# Editing a nanobody against a Sphingomonadales integrase DNA-binding domain-containing protein

The target is an integrase DNA-binding domain-containing protein from Sphingomonadales.

Target sequence: MPLKELEVRYASRRSKDYKLGDGGGLYLLVRPTGSRLWRMKYRFDGKEKLLSFGRYPEVTLAEARLRRAEAKLALARGEDPGPRAAVL

Starting nanobody: QWQLVESGGGLVQAGGSLRLSCTASGFTFSLYIMGWYRQTAGNEREWVAFILRTGIPEYADSVKGRFTISRDNAKNTVYLQMNSLKPEDTAVYYCAAMQWLGGTLIKYWGQGTPVTVSS

The predicted pose of the binder on its target:
Amino acid sequence: MPLKELEVRYASRRSKDYKLGDGGGLYLLVRPTGSRLWRMKYRFDGKEKLLSFGRYPEVTLAEARLRRAEAKLALARGEDPGPRAAVL
Amino acid sequence: QWQLVESGGGLVQAGGSLRLSCTASGFTFSLYIMGWYRQTAGNEREWVAFILRTGIPEYADSVKGRFTISRDNAKNTVYLQMNSLKPEDTAVYYCAAMQWLGGTLIKYWGQGTPVTVSS
């Protein structure tokens, strides 16, 4: 089931990390510190990889879904939506 | 210096139409996701529509079927065609340009164009 805005807004910290999934690899990571971080798990060249989309509420649910859509288009074109060797 | 200038707002009767424009300068327009937000007094800005760099649109549920976002990269302009307007659509409409730099979403805002829909 995709997330609802209220679920994201009122996601409270627990003693350990936990995740709230939105589908398509997108989830909200809730840290014990109370930080709520957007992440997307994806596969590229046979490897499982992870994108970070920033922190709720600076990045809203609508904006995180937009980033997922952008990443999925890159993947459909055979491009890795994540950072590459330029980070080195 | 970057700039976003909205235009096309005004007063319109319910059921009418308006087309908003937002012209960009000072940055490479084709590299940005463009969007429209709106705001009523005393409330937070509400997302209305996004258009990806590829031209694929996304809409808030409250405007689906009535509003159409489009972009013309040659003119550095994003549009919002608003049809079947309702009094509830009354707001200041803001153009936004957005780009992801690493894990940070960078947003640039226009100054807003007011839209009033009378009954």

All structures and binding effects here are computed predictions, and none has been tested by experiment.

## 1. W100Q

Q: What does W100Q do in the nanobody's CDR3?

A: It is expected to reduce affinity, so the starting design remains the baseline. Binder Trp100 rests against target Phe53, Val59 and Arg67, whereas the mutant cannot be placed reliably. A smaller, polar amide probably cannot replace the broad indole ring.

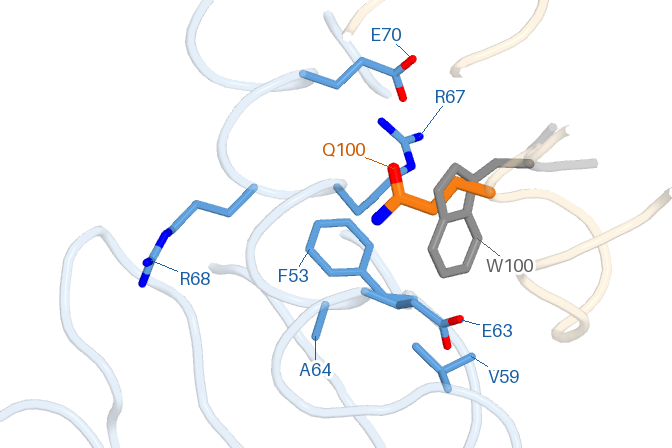
W100Q is overlaid on the baseline pose, with the old side chain gray, the new one orange and target residues, including Phe53, Val59 and Arg67, blue. These views use one predicted model apiece and draw its polar contacts as dashes; the description keeps to bonds found in a majority of the models.

## 2. F50G + W100E

Q: How does F50G + W100E, spanning CDR2 and CDR3, fare?

A: This mutant scores below the baseline. It removes the binder's Phe50 ring from target Ala62, Glu63 and Leu66, and swaps Trp100 for an acid near target Glu63. No dependable pose emerges, and lost packing, charge repulsion or both could be responsible.

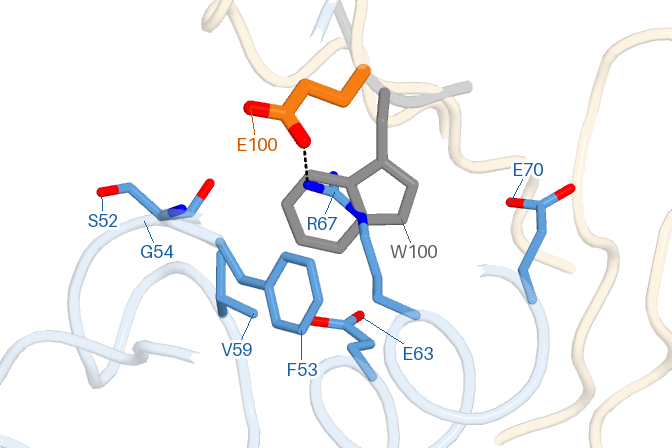
W100E is shown with target Phe53, Val59, Glu63 and Arg67.

## 3. G103L

Q: What happens when G103L adds a side chain in CDR3?

A: Predicted binding is essentially unchanged, and the edit is not kept. Binder Gly103 forms a backbone hydrogen bond with target Gly54, while leucine instead meets target Phe53 in a shifted pose. Binder Trp100 and Leu105 gain contact with target Leu66, and Trp100 leaves target Phe53 and hydrogen-bonds to Glu70. Binder Tyr37 and Phe50 lose target Glu63. The gains and losses appear to cancel.

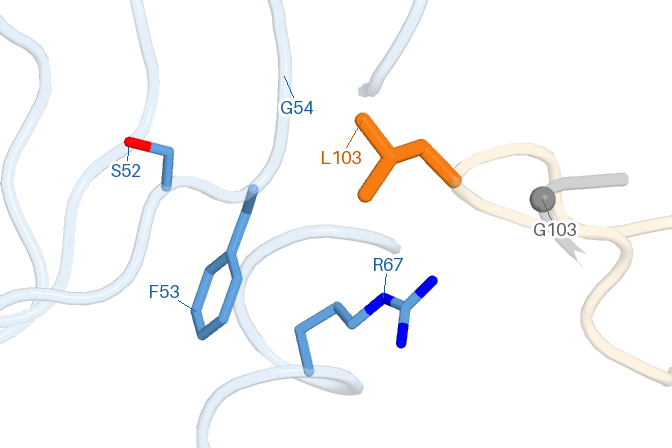
G103L is shown near target Phe53 and Gly54, with the old binder overlaid on the new pose.

## 4. W100I

Q: What about W100I, a branched hydrophobic residue in CDR3?

A: It is predicted to weaken binding. The tryptophan's contacts with target Phe53, Val59 and Arg67 give way to an uncertain pose. Hydrophobicity alone seems insufficient here, perhaps because isoleucine lacks the reach and flat face of an indole.

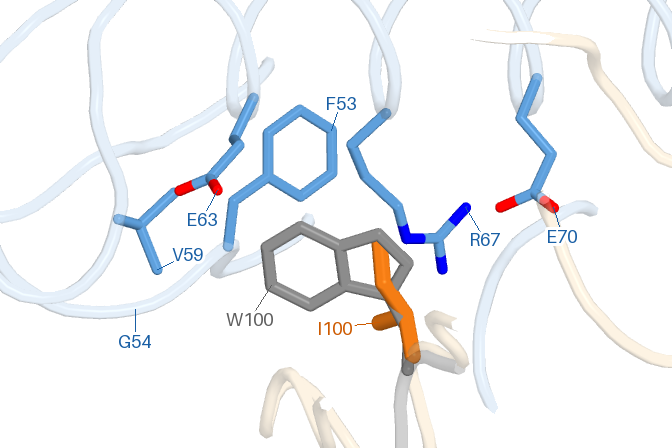
W100I is overlaid on the baseline pose beside target Phe53, Val59 and Arg67.

## 5. G103S

Q: How does G103S, a small polar addition to CDR3, compare?

A: Predicted binding is improved, and this mutant becomes the baseline. Binder Ser103 keeps glycine's backbone hydrogen bond to target Gly54 and adds contact with Ser52 on the same target strand. Unlike leucine, serine seems small enough to add packing without rearranging the interface.

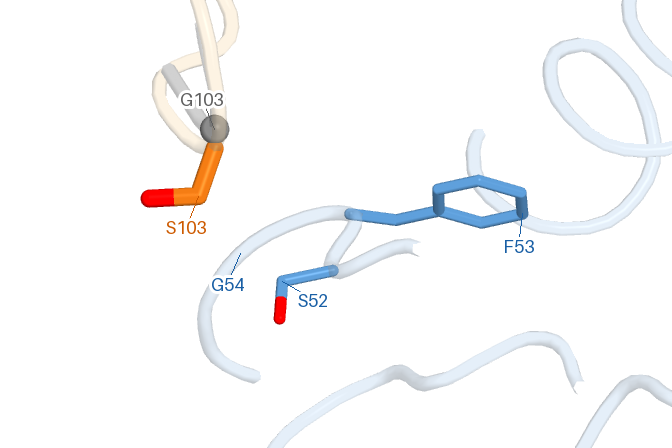
G103S is shown beside target Ser52, Phe53 and Gly54.

## 6. K107F

Q: What follows from K107F in CDR3?

A: The mutant is expected to be a much weaker binder. Binder Lys107 forms a salt bridge with Glu63 on the target helix. Phenylalanine cannot pair with that charge, which may explain why the complex is no longer modelled with confidence.

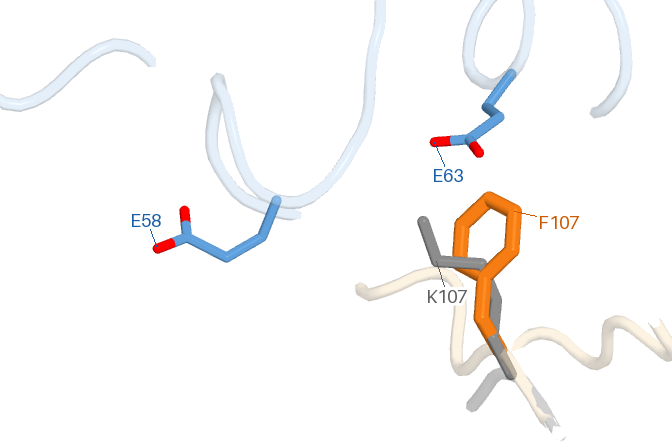
K107F is overlaid on the baseline pose near target Glu58 and Glu63.

## 7. F50W + L52V

Q: What if F50W + L52V enlarges one CDR2 side chain and shrinks another?

A: Predicted binding is greatly reduced. In the baseline, binder Phe50 covers target Ala62, Glu63 and Leu66, and binder Leu52 also meets Leu66. The mutant has no reliable placement. Tryptophan may crowd the helix or valine may fall short, but their effects cannot be separated.

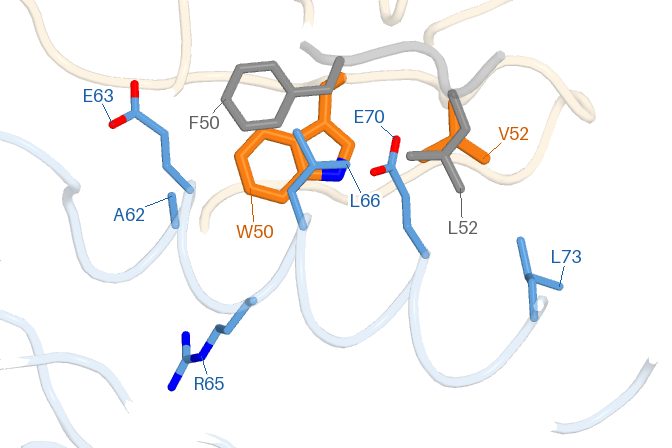
F50W + L52V is shown with target Ala62, Glu63 and Leu66.

## 8. L52S

Q: How does CDR2 respond to L52S?

A: The edit is expected to reduce affinity. Binder Leu52 lies against target Leu66, whereas serine only grazes target Glu70. Losing a nonpolar contact between two leucines is the likely cost.

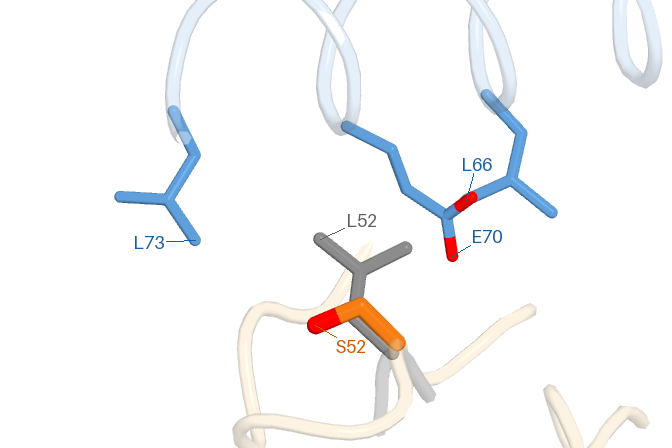
L52S is shown near target Leu66, Glu70 and Leu73.

## 9. W100F

Q: What comes of W100F, one aromatic for another in CDR3?

A: It scores below the baseline. Of the tryptophan's target partners, phenylalanine keeps Arg67 but loses Phe53 and Val59. A new contact between binder Thr54 and target Leu73 apparently does not compensate, suggesting that ring size matters.

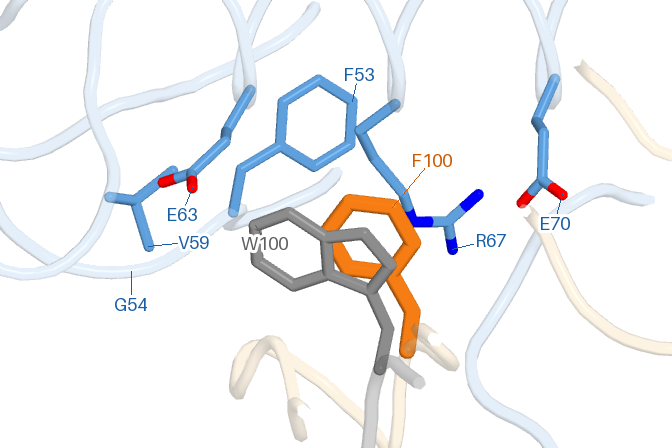
W100F is shown with target Phe53, Val59 and Arg67.

## 10. G102Q + K107Y

Q: Where does the CDR3 pair G102Q + K107Y stand?

A: It is predicted to weaken binding. Binder Gly102 only brushes target Ser52, while binder Lys107 pairs with target Glu63. The mutant's pose is uncertain. Loss of the salt bridge would fit the K107F result, although the glutamine may also contribute.

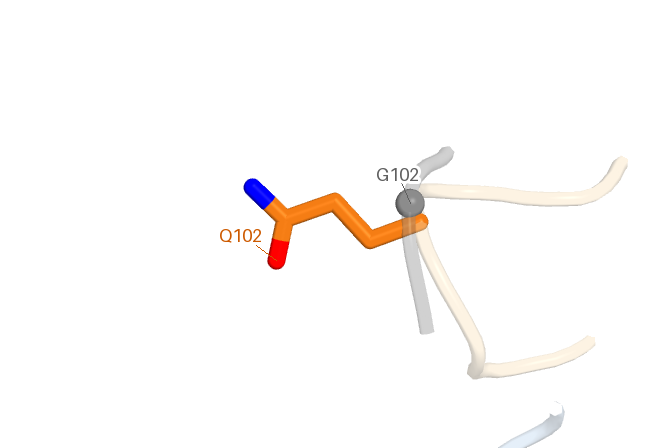
G102Q is overlaid on the baseline pose, with no target residue close enough to draw.

## 11. R53N + W100I

Q: What does R53N + W100I do across CDR2 and CDR3?

A: This mutant scores far below the baseline. It gives up binder Arg53's salt bridge to target Glu70 and the indole that covers target Phe53, Val59 and Arg67, leaving no trustworthy pose. W100I is unfavorable alone, and losing the charge pair may add to the damage.

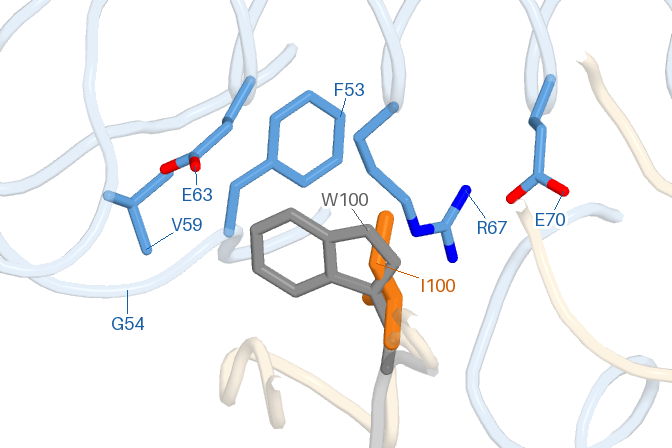
W100I is overlaid on the baseline pose among target Phe53, Val59, Arg67 and Glu70.

## 12. T54V + E58Y

Q: What is the effect of T54V + E58Y in CDR2?

A: The pair is expected to enhance affinity greatly, and both edits join the baseline. Binder Glu58 hardly reaches target Ala69, but tyrosine settles against Leu66 and Ala69, a nonpolar patch that should suit a ring better than a carboxylate. Binder position 54 stays peripheral, with threonine skimming target Leu73 and valine skimming Leu73 and Arg77. The contacts point toward the tyrosine, but neither edit is tested alone.

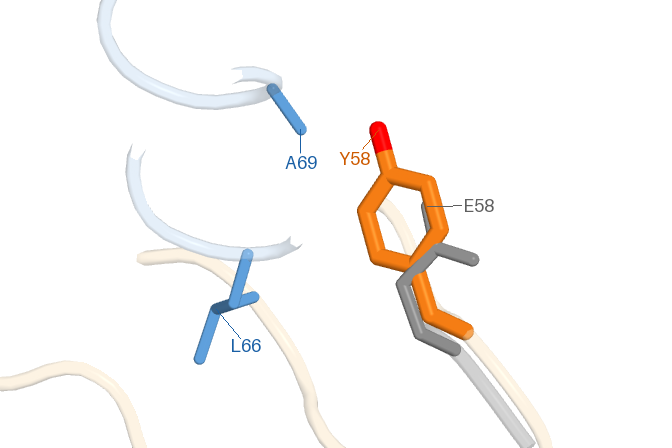
E58Y is shown beside target Leu66 and Ala69.

## 13. Q99R

Q: What happens when Q99R puts a positive charge in CDR3?

A: It is predicted to strengthen binding and is carried forward. Binder Gln99 touches target Ala86 and hydrogen-bonds to the backbone of Val87, whereas arginine finds no stable partner. Binder Leu31, Phe50 and Arg53 also lose their interactions with target Val87, Glu63 and Glu70, respectively. The contacts do not explain this gain.

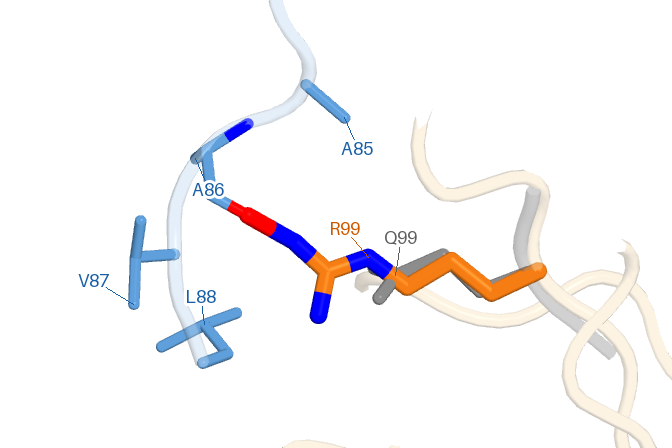
Q99R is shown with target Ala85, Ala86, Val87 and Leu88.

## 14. F50L

Q: How does F50L in CDR2 compare with the baseline?

A: Predicted binding is reduced. Leucine meets target Ala62 and Leu66 just as phenylalanine does, while binder Leu52 gains target Glu70 and binder Met98 gains target Glu63. These contacts offer no clear cause, though a flat ring may fit the helix more closely.

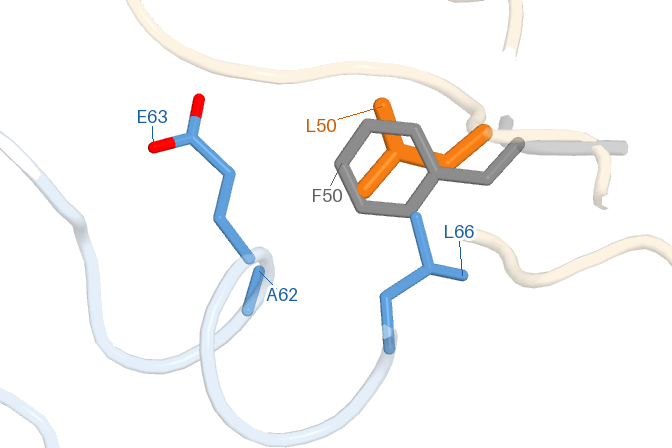
F50L is shown against target Ala62, Glu63 and Leu66.

## 15. R99I + W100F

Q: What do the neighboring CDR3 edits R99I + W100F produce?

A: The mutant is expected to be a far weaker binder. Neither residue at binder position 99 holds a lasting contact. Baseline Trp100 hydrogen-bonds to the target's Phe53 backbone and lies against Phe53, Glu63 and Arg67. Phenylalanine, lacking the indole NH, retains only Arg67. Binder Leu105 also loses target Val59, while binder Phe50 regains target Glu63. The smaller ring probably contributes, but R99I may matter too.

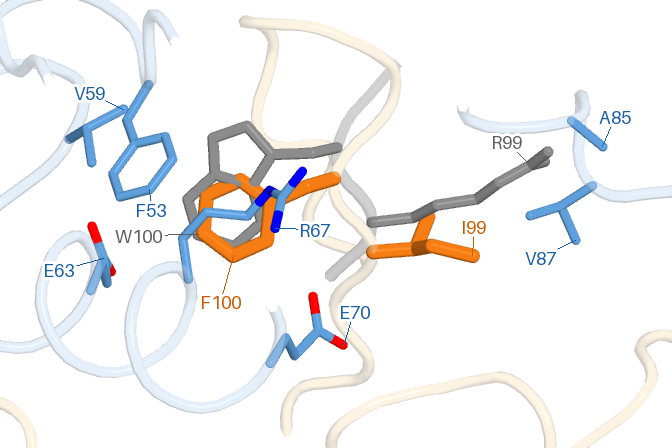
R99I + W100F is shown with target Phe53, Glu63, Arg67 and Val87.

## 16. R99Y + W100K

Q: How does R99Y + W100K fare at the same positions?

A: It scores far below the baseline. Binder Arg99 has no steady contact to lose, but Trp100 engages target Phe53, Glu63 and Arg67, and the mutant cannot be positioned confidently. Lysine lacks a ring and might be repelled by target Arg67, though neither edit is isolated.

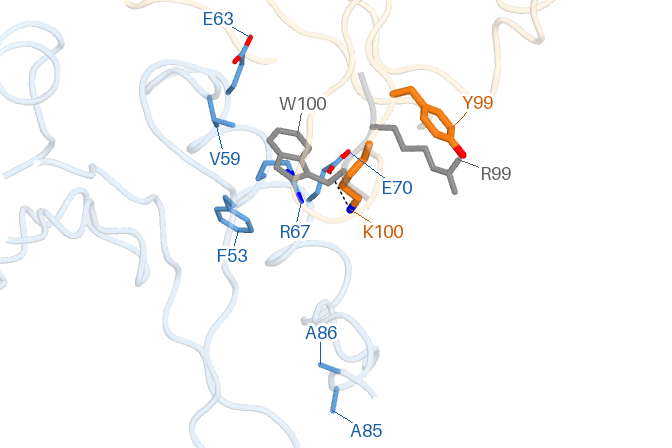
R99Y + W100K is shown with target Phe53, Glu63, Arg67 and Ala86.

## 17. R53F + Y58D

Q: What results from R53F + Y58D in CDR2?

A: Predicted binding is sharply reduced, so the baseline stands. Binder position 53 only grazes target Glu70 with either side chain. Aspartate loses the tyrosine's contacts with target Leu66 and Ala69, and binder Leu105 leaves target Val59. An acid again seems ill suited to that nonpolar patch, although R53F may share responsibility.

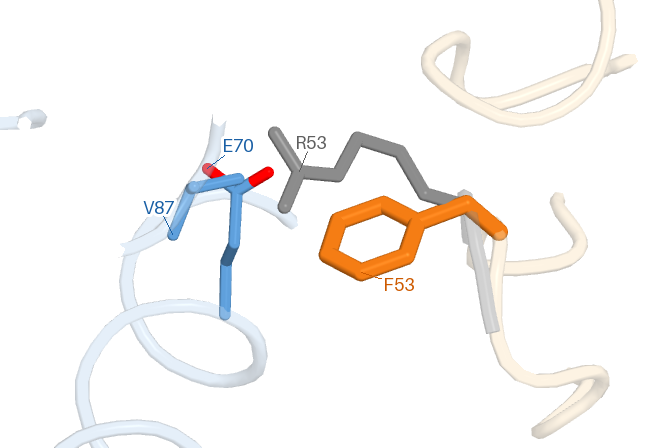
R53F is shown near target Glu70 and Val87.

## What the predictions favor

The best design carries T54V + E58Y + Q99R + G103S. It is expected to be a much stronger binder than the start, and its interface is modelled with confidence.

Final nanobody: QWQLVESGGGLVQAGGSLRLSCTASGFTFSLYIMGWYRQTAGNEREWVAFILRVGIPYYADSVKGRFTISRDNAKNTVYLQMNSLKPEDTAVYYCAAMRWLGSTLIKYWGQGTPVTVSS

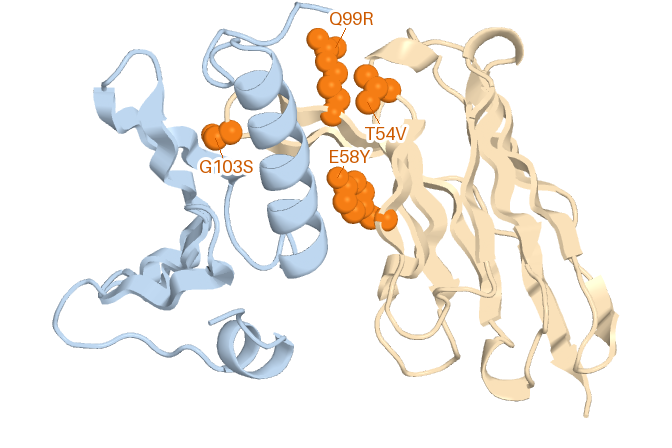
The final complex is shown with the target pale blue, the binder pale orange and side chains that differ from the start as orange spheres.

The predictions favor aromatic and nonpolar cover along the target helix at Ala62, Leu66, Ala69 and Leu73. The binder supplies it through Ile33, Trp47, Phe50, Leu52, Ile56 and Tyr58. Phenylalanine is preferred to leucine at position 50, and leucine to serine at 52, while support for Tyr58 comes only from paired edits.

Charged target residues call for matching partners. Target Glu63 takes a salt bridge from binder Lys107 and a hydrogen bond from binder Tyr37. Target Arg9 pairs with binder Glu44, although no edit tests that contact.

In CDR3, the predictions favor tryptophan at 100, spanning target Phe53, Glu63 and Arg67, and a small serine at 103 beside the target strand. Binder Leu105 adds cover over target Val59 and Glu63, and binder Arg99 is favored for reasons the contacts leave open. The changes to avoid in the binder are replacing Trp100, exchanging Lys107 for an aromatic, trimming Phe50 or Leu52, and probably placing an acid at position 58.